How does a binder grip a surface where positively charged arginines and lysines lie among tyrosine rings and exposed loop backbone? Covering such groups strips away their water, and the new contacts have to repay that cost. This is the problem posed by a site on a bacterial plasmid stabilization protein, and the binder here is a nanobody. All structures and outcomes below are computed predictions, with no binding measured.

Target sequence: MLVEYERSFLRDIKAIKDRNIKKDLENLILHVKKADSLHEIGQLKKISGYKDYYRIRIRNYRIGIKLKGETLIFIRVLPRKDIYRYFP

Starting nanobody: QVQLQESGGGLEQPGGSLRLSCATSGVNIIIYIMGWYRQAPGKQRELVATFYLDDDTSYADFVEGRFTISRDNAKNTVYLQMNGLRPEDTAVYYCHALRHHPDGSPDEDYWGQGTQVTVSS

This is the structural model for those sequences.
């Protein structure tokens, strides 16, 4: 699938101190790029009440994404306790 | 006008159970972070449980698995099932609805008036 990154997502990555989260995130992005559909992406869930918004879970972190056409836009990556203050 | 109305509080014995309800009107709770807080006399209000936008939940450490937050979207209502009640759970319990606006619009931050839970010693 085609992917795009918002500036906020790139900023969130820089704030992550846990190397294992960063490694899992890199592997996830590679998997998403190779996937042909959303169904191939593990730990994906639609956000209730919001059309075309999804989250992917990596341990206690959440990746906020939006589907625009055939492109997945990575918007945020934050701990579960924080992400829904800023996403969608 | 947004209203959050808590109910289901009361007097219980240690080890007993209560189910708190938070009936809401004026908003659709599925786009809000829903929460339960409590405040004992002379103490600061503290978070008890959270129901996130992705339907995941979290709990304060003192809950120790005794409480469960849930949401009924059709009834626009949030619940707190409280089991294994202890005297230290005695407090006023408040329902909370929160929605952030990343575009800089003011946050939506709504509180109920609270329901008293009293657990005898």
């Amino acid at each position: 699938m085609l992917v795009e990154y918002e500036r906020s997502f790139l900023r969130d990555i820089k704030a992550i101190k846990d190397r294992n989260i960063k490694k899992d995130l890199e592997n996830l992005i590679l998997h998403v790029k190779k996937a042909d559909s959303l169904h191939e992406i593990g730990q994906l869930k639609k956000i209730s009440g919001y059309k075309d918004y999804y989250r992917i879970r990596i341990r206690n972190y959440r990746i906020g994404i939006k589907l625009k056409g055939e492109t997945l836009i990575f918007i945020r990556v934050l701990p579960r306790k924080d992400i829904y203050r800023y996403f969608p | 006008q947004v209203q959050l109305q808590e109910s289901g509080g009361g007097l219980e014995q240690p080890g007993g159970s209560l189910r708190l309800s938070c009936a809401t009107s004026g908003v659709n709770i599925i786009i809000y972070i829903m929460g339960w807080y409590r405040q004992a006399p002379g103490k600061q209000r503290e978070l008890v449980a959270t129901f996130y936008l992705d339907d995941d939940t979290s709990y304060a450490d003192f809950v120790e698995g005794r409480f469960t937050i849930s949401r009924d979207n059709a009834k626009n209502t949030v619940y707190l099932q409280m089991n294994g009640l202890r005297p230290e759970d005695t407090a006023v319990y408040y329902c909370h609805a929160l929605r952030h606006h990343p575009d800089g619009s003011p946050d939506e931050d709504y509180w109920g008036q609270g329901t008293q839970v009293t657990v005898s010693s």

Residues are numbered sequentially along each chain, not by an antibody scheme. At the start, the nanobody's first binding loop, CDR1, lays isoleucines against target Gly49, Tyr50 and Tyr84. CDR2 also touches Tyr84, and its Asp54, Asp55 and Asp56 form salt bridges, pairings of opposite charges, with target Lys45, Arg55, Arg62 and Arg80. In CDR3, His100 rests on target Arg85. Each trial alters the best design so far.

Trial 1. What happens when S58N puts an amide in place of a hydroxyl in CDR2?

Prediction: Computed binding goes down. Binder Ser58 only grazes target Arg80, yet with asparagine the nanobody has no reliable placement. So faint a contact does not explain the loss.

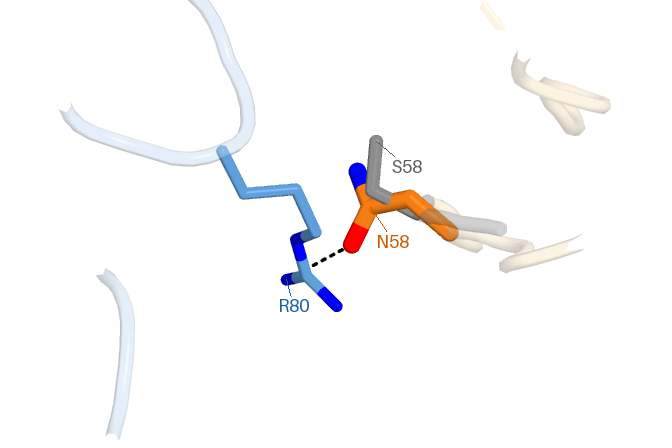
S58N beside target Arg80, with the old side chain gray, the new one orange and target residues blue. The close-ups each come from a single predicted structure, whose polar contacts are dashed; the text follows the consensus of the predictions, so the two can differ.

Trial 2. How does I33G/H100Q fare, with glycine in CDR1 and glutamine in CDR3?

Prediction: It comes out far behind. Binder Ile33 leans on target Tyr84 and binder His100 on target Arg85, whereas the variant's position is uncertain. Glycine leaves no side chain to meet the ring, but either change could be responsible.

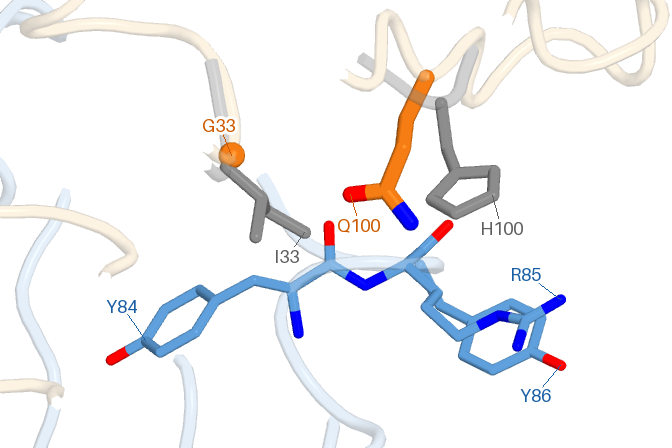
I33G/H100Q laid onto the earlier pose, with target Tyr84, Arg85 and Tyr86.

Trial 3. What follows from I31Q/L53I, an amide in CDR1 and a shifted branch in CDR2?

Prediction: The nanobody is predicted to bind far more tightly, and both changes carry forward. Binder Gln31 keeps the contact with target Gly49 and Tyr50, hydrogen-bonds to the Gly49 backbone, and bonds through its own backbone to Tyr50. Where Leu53 meets only target Tyr84, Ile53 also reaches Ile47, Tyr50 and Pro88. Binder Arg99 gains a hydrogen bond to Tyr50 too. Satisfied polar groups and broader nonpolar packing may both help, though their shares cannot be separated.

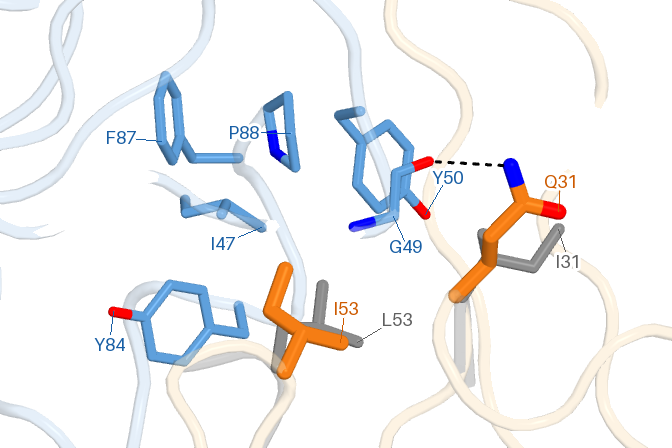
I31Q/L53I among target Ile47, Gly49, Tyr50, Tyr84, Phe87 and Pro88.

Trial 4. What if those same positions take on charges, through Q31R/I53E?

Prediction: Computed binding falls steeply. No dependable arrangement replaces the hydrogen bonds of binder Gln31 and the packing of Ile53. Burying glutamate beside target Ile47 and Pro88 is probably costly, and the longer arginine may also fit poorly.

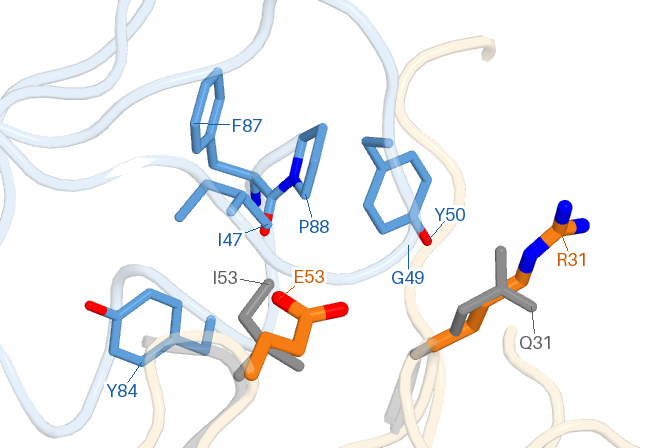
Q31R/I53E with target Ile47, Gly49, Tyr50, Tyr84, Phe87 and Pro88.

Trial 5. Where does D54R/H100W land, reversing a CDR2 charge and enlarging a CDR3 ring?

Prediction: It is far inferior by the score. In the best design so far, binder Asp54 pairs with target Arg55 and Arg62 and hydrogen-bonds to Tyr84. Binder His100 now lies against target Arg85, Tyr86 and Phe87, bonding to the backbone of Tyr86 and Pro88. The variant cannot be placed with confidence; repulsion among arginines and crowding by tryptophan are both plausible causes.

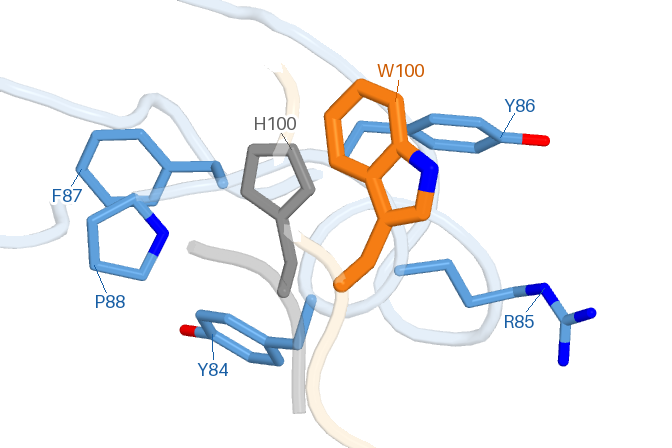
H100W overlaid on the earlier pose, beside target Tyr84 through Pro88.

Trial 6. What does the single CDR3 change H100L do?

Prediction: It is predicted to be very damaging, and the modelled complex becomes uncertain. Leucine is close to histidine in size, but its side chain cannot hydrogen-bond to the backbone of target Tyr86 and Pro88. Filling the space appears insufficient.

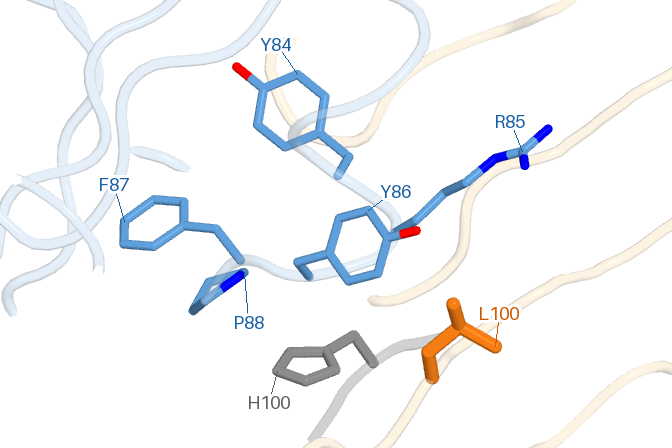
H100L next to target Tyr84 through Pro88.

Trial 7. How about D56S, which trades a CDR2 carboxylate for a hydroxyl?

Prediction: The variant is predicted to bind much more weakly. Binder Asp56 forms salt bridges with target Arg62 and Arg80, and with serine no convincing complex emerges. A short, neutral side chain probably leaves those charges without an adequate partner.

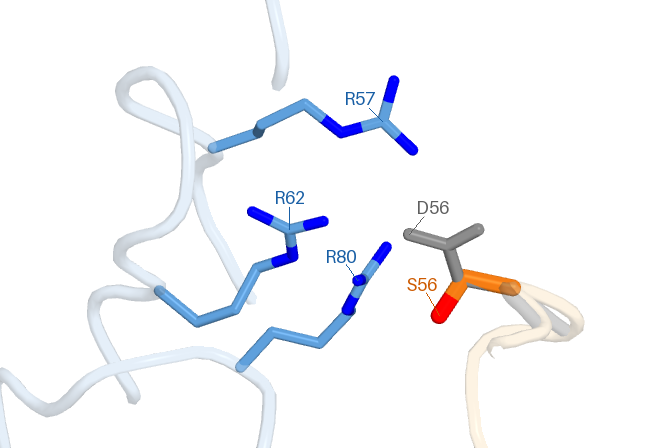
D56S laid onto the earlier pose, near target Arg57, Arg62 and Arg80.

Trial 8. What comes of an aromatic ring in CDR1, through I33F?

Prediction: The design falls far behind. Binder Ile33 sits against target Tyr84, while the phenylalanine version finds no settled position. Aromatic rings can stack, but there may be too little room here.

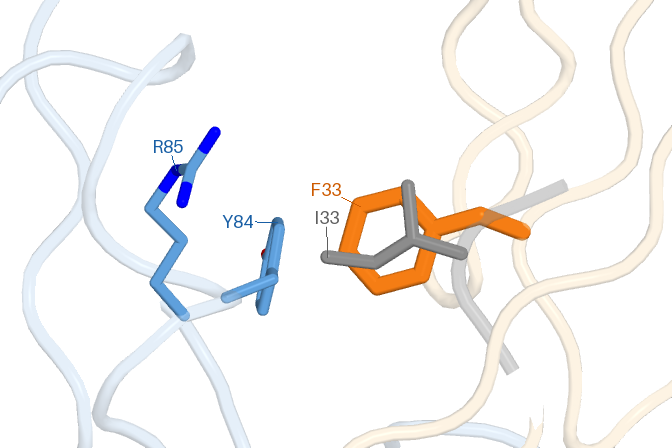
I33F beside target Tyr84 and Arg85.

Trial 9. What is the effect of Y52I/R99L, with aliphatic side chains in CDR2 and CDR3?

Prediction: Computed binding drops sharply, leaving the placement in doubt. Binder Tyr52 covers target Arg80, Lys81 and Tyr84, and binder Arg99 hydrogen-bonds to target Tyr50. The pair removes both a flat ring and that polar partner, and either loss could matter.

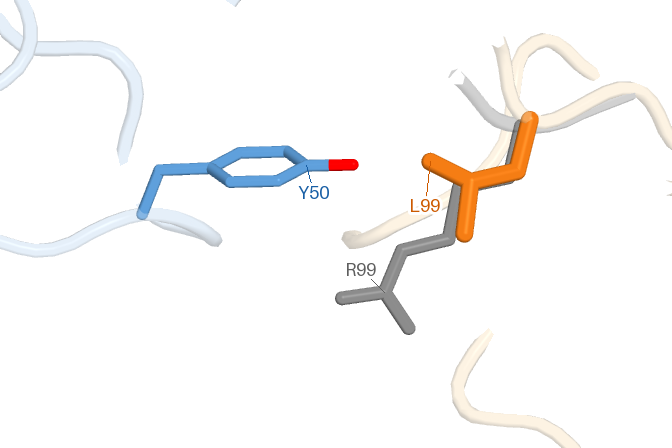
R99L superimposed on the earlier pose, with target Tyr50.

Trial 10. How do the CDR2 changes Y52F/D56S behave together?

Prediction: They are far inferior by the score. Binder Phe52 retains the contacts with target Arg80, Lys81 and Tyr84, but Ser56 merely brushes target Arg62 and Arg80, and binder Ile53 loses touch with target Tyr50. Given trial 7, the missing salt bridges are the likelier cause.

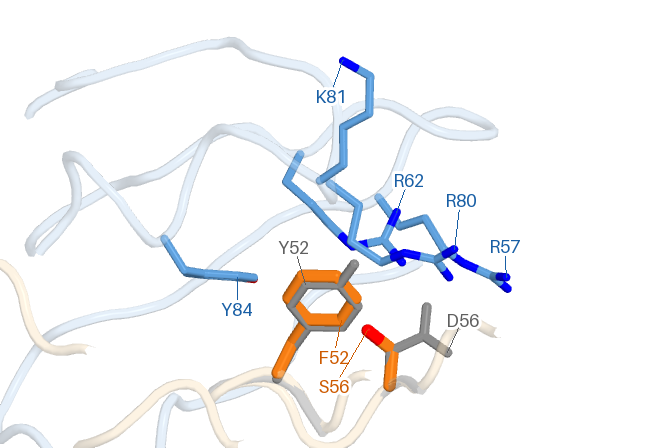
Y52F/D56S with target Arg57, Arg62, Arg80, Lys81 and Tyr84.

Trial 11. What happens when I33V shortens a CDR1 side chain by one carbon?

Prediction: Computed binding goes up, and the change is kept. Binder Val33 rests on target Tyr84 as isoleucine does, so the contacts do not explain the gain. Alongside the phenylalanine and glycine variants, it suggests a snug space suited to a small branched group.

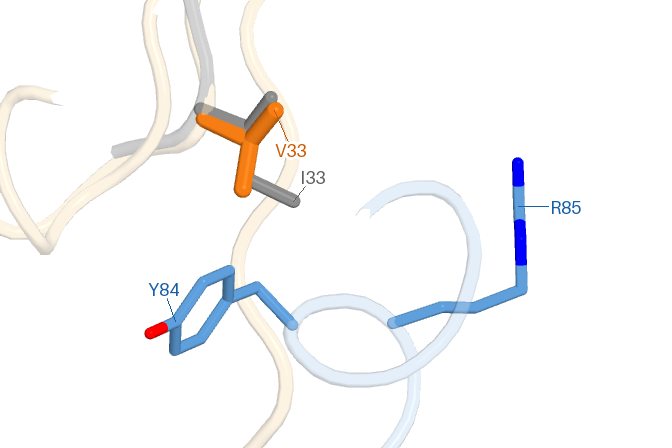
I33V next to target Tyr84 and Arg85.

Trial 12. With Val33 in place, how does H100I fare?

Prediction: Much weaker binding is predicted. Binder His100 at this stage touches target Arg85 and Tyr86 and hydrogen-bonds to their backbone. Isoleucine's side chain cannot make these bonds, which may be why no trustworthy arrangement appears.

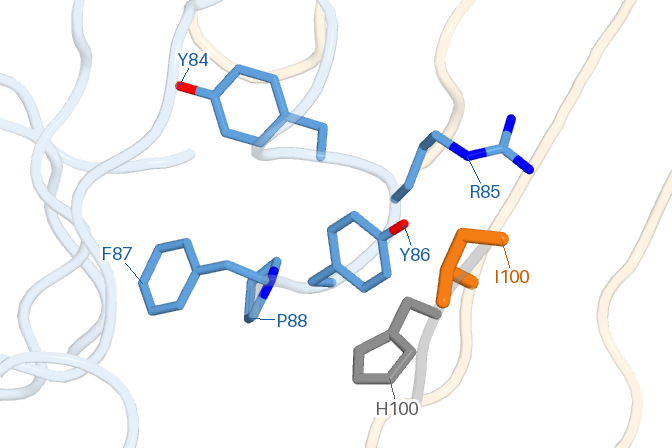
H100I beside target Tyr84 through Pro88.

Trial 13. And what of the smaller H100V?

Prediction: This comes out far behind as well, with an uncertain placement. Leucine, isoleucine and valine differ in shape yet fare alike, pointing to a need for histidine's flat, polar ring against target Arg85 and Tyr86.

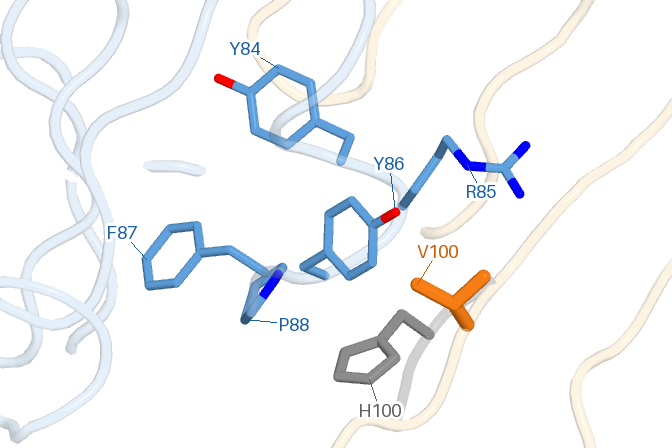
H100V with target Tyr84 through Pro88.

Trial 14. What does Y52F do by itself?

Prediction: It is predicted to be tolerated, scoring about level, and is not carried forward. Binder Phe52 meets target Arg80, Lys81 and Tyr84 just as tyrosine does, so the hydroxyl seems dispensable. New contacts from binder His100 to target Phe87 and binder Pro102 to target Tyr53 bring no net advantage.

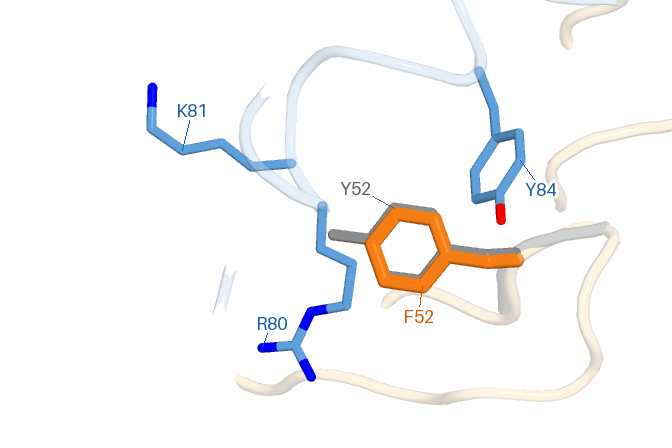
Y52F against target Arg80, Lys81 and Tyr84.

Trial 15. What results from I30L/D107L, placing leucines in CDR1 and CDR3?

Prediction: The pair is superior by the score, and both changes stay. Binder Leu107 settles against target Arg85, which Asp107 hardly reaches, while Leu30 only skims target Ser48 and Gly49, loosening Ile30's contact with Gly49. Binder His100 trades its bond to the Arg85 backbone for one to target Pro88, and binder Pro102 meets target Tyr53. Arginine offers a hydrocarbon stem as well as a charge, which may be why leucine suits it.

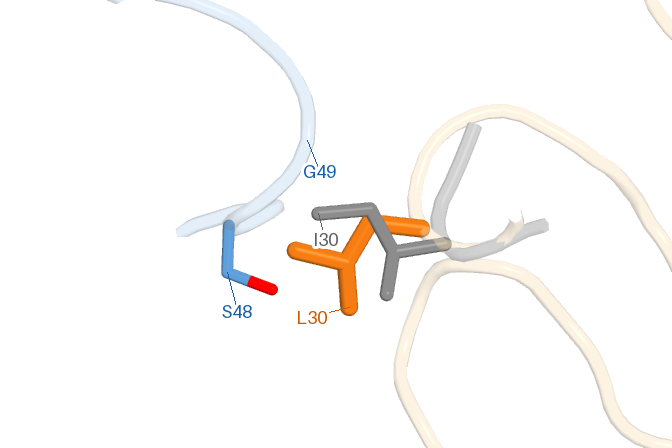
I30L near target Ser48 and Gly49.

Trial 16. How does CDR2 respond to Y52F/D54S?

Prediction: The combination is predicted to be severely damaging. The nanobody moves to a different pose, with Phe52 on target Asp24 and Ile58, and Ser54 by target Asn20, Asp24 and Arg59. Since Y52F alone is tolerated in trial 14, suspicion falls on losing Asp54's salt bridges to target Arg55 and Arg62.

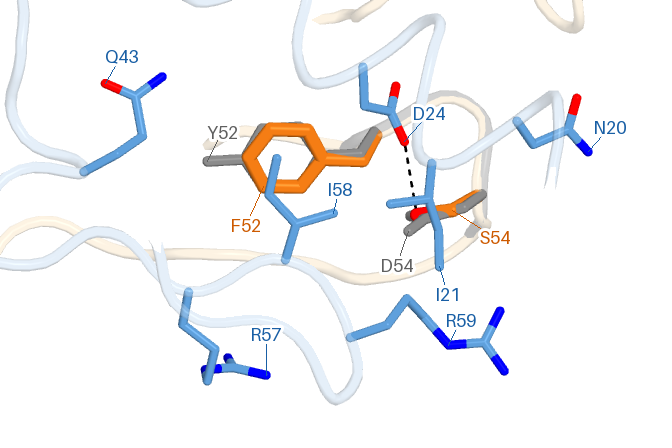
Y52F/D54S with the old binder laid onto the new pose, near target residues including Asn20, Asp24, Ile58 and Arg59.

Trial 17. What if L107D returns aspartate to CDR3?

Prediction: Computed binding goes down. Binder Asp107 scarcely touches target Arg85, and although binder His100 regains a bond to that residue's backbone and contact with target Phe87, this does not compensate. The single change isolates a benefit from Leu107, suggesting that close packing is worth more here than a loosely placed opposite charge.

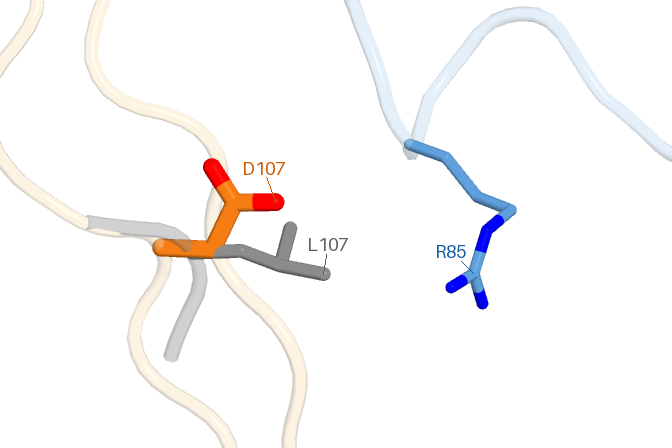
L107D beside target Arg85.

Trial 18. Where does D54E/L98M stand, with a longer acid in CDR2 and methionine in CDR3?

Prediction: It comes out behind. Binder Glu54 preserves the salt bridges to target Arg55 and Arg62 and the hydrogen bond to Tyr84, adding a bond from its backbone to target Lys45. Binder Met98, like leucine, lies against target Arg85. The contacts leave the decline unexplained, though ordering more flexible side chains may carry a cost.

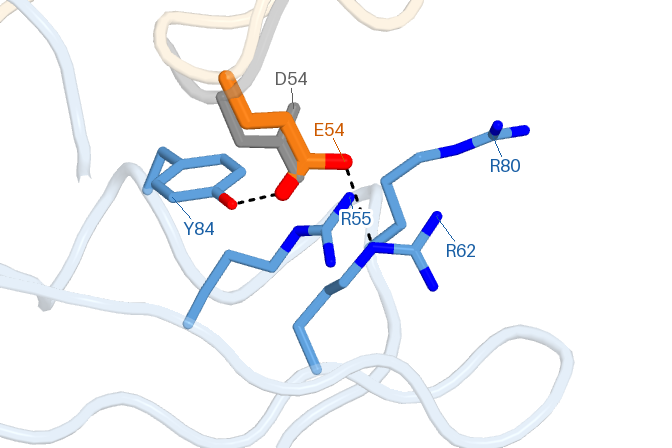
D54E among target Arg55, Arg62, Arg80 and Tyr84.

The best design overall comes from trial 15 and carries I30L/I31Q/I33V/L53I/D107L. It is predicted to bind far more tightly than the start, with a confidently modelled interface.

Final nanobody: QVQLQESGGGLEQPGGSLRLSCATSGVNILQYVMGWYRQAPGKQRELVATFYIDDDTSYADFVEGRFTISRDNAKNTVYLQMNGLRPEDTAVYYCHALRHHPDGSPLEDYWGQGTQVTVSS

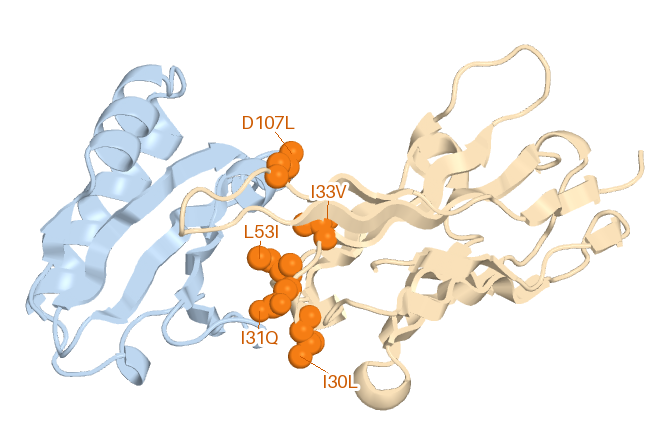
The whole final complex, with the target pale blue, the binder pale orange and side chains that differ from the start as orange spheres.

The predictions favor an acidic CDR2 facing the target's basic patch: binder Asp54 against target Arg55 and Arg62, Asp56 against Arg62 and Arg80, and Asp55, never varied, against Lys45. Around target Tyr84 they favor closely fitted packing, with a small valine at binder position 33, an aromatic ring at 52 and isoleucine at 53. The support for Ile53 is shared with Gln31, and Leu30 has no demonstrated benefit of its own.

Along the target's loops, they favor hydrogen-bonding partners: binder Gln31 and Arg99 at target Gly49 and Tyr50, and binder His100 at the backbone near target Pro88. Target Arg85 is well served by nonpolar contact from binder Leu107, alongside Leu98. The predictions argue against removing the acids at binder positions 54 and 56, putting a bulky ring at 33, or making 100 aliphatic. On the evidence of paired changes, they also discourage charges at 31 and 53.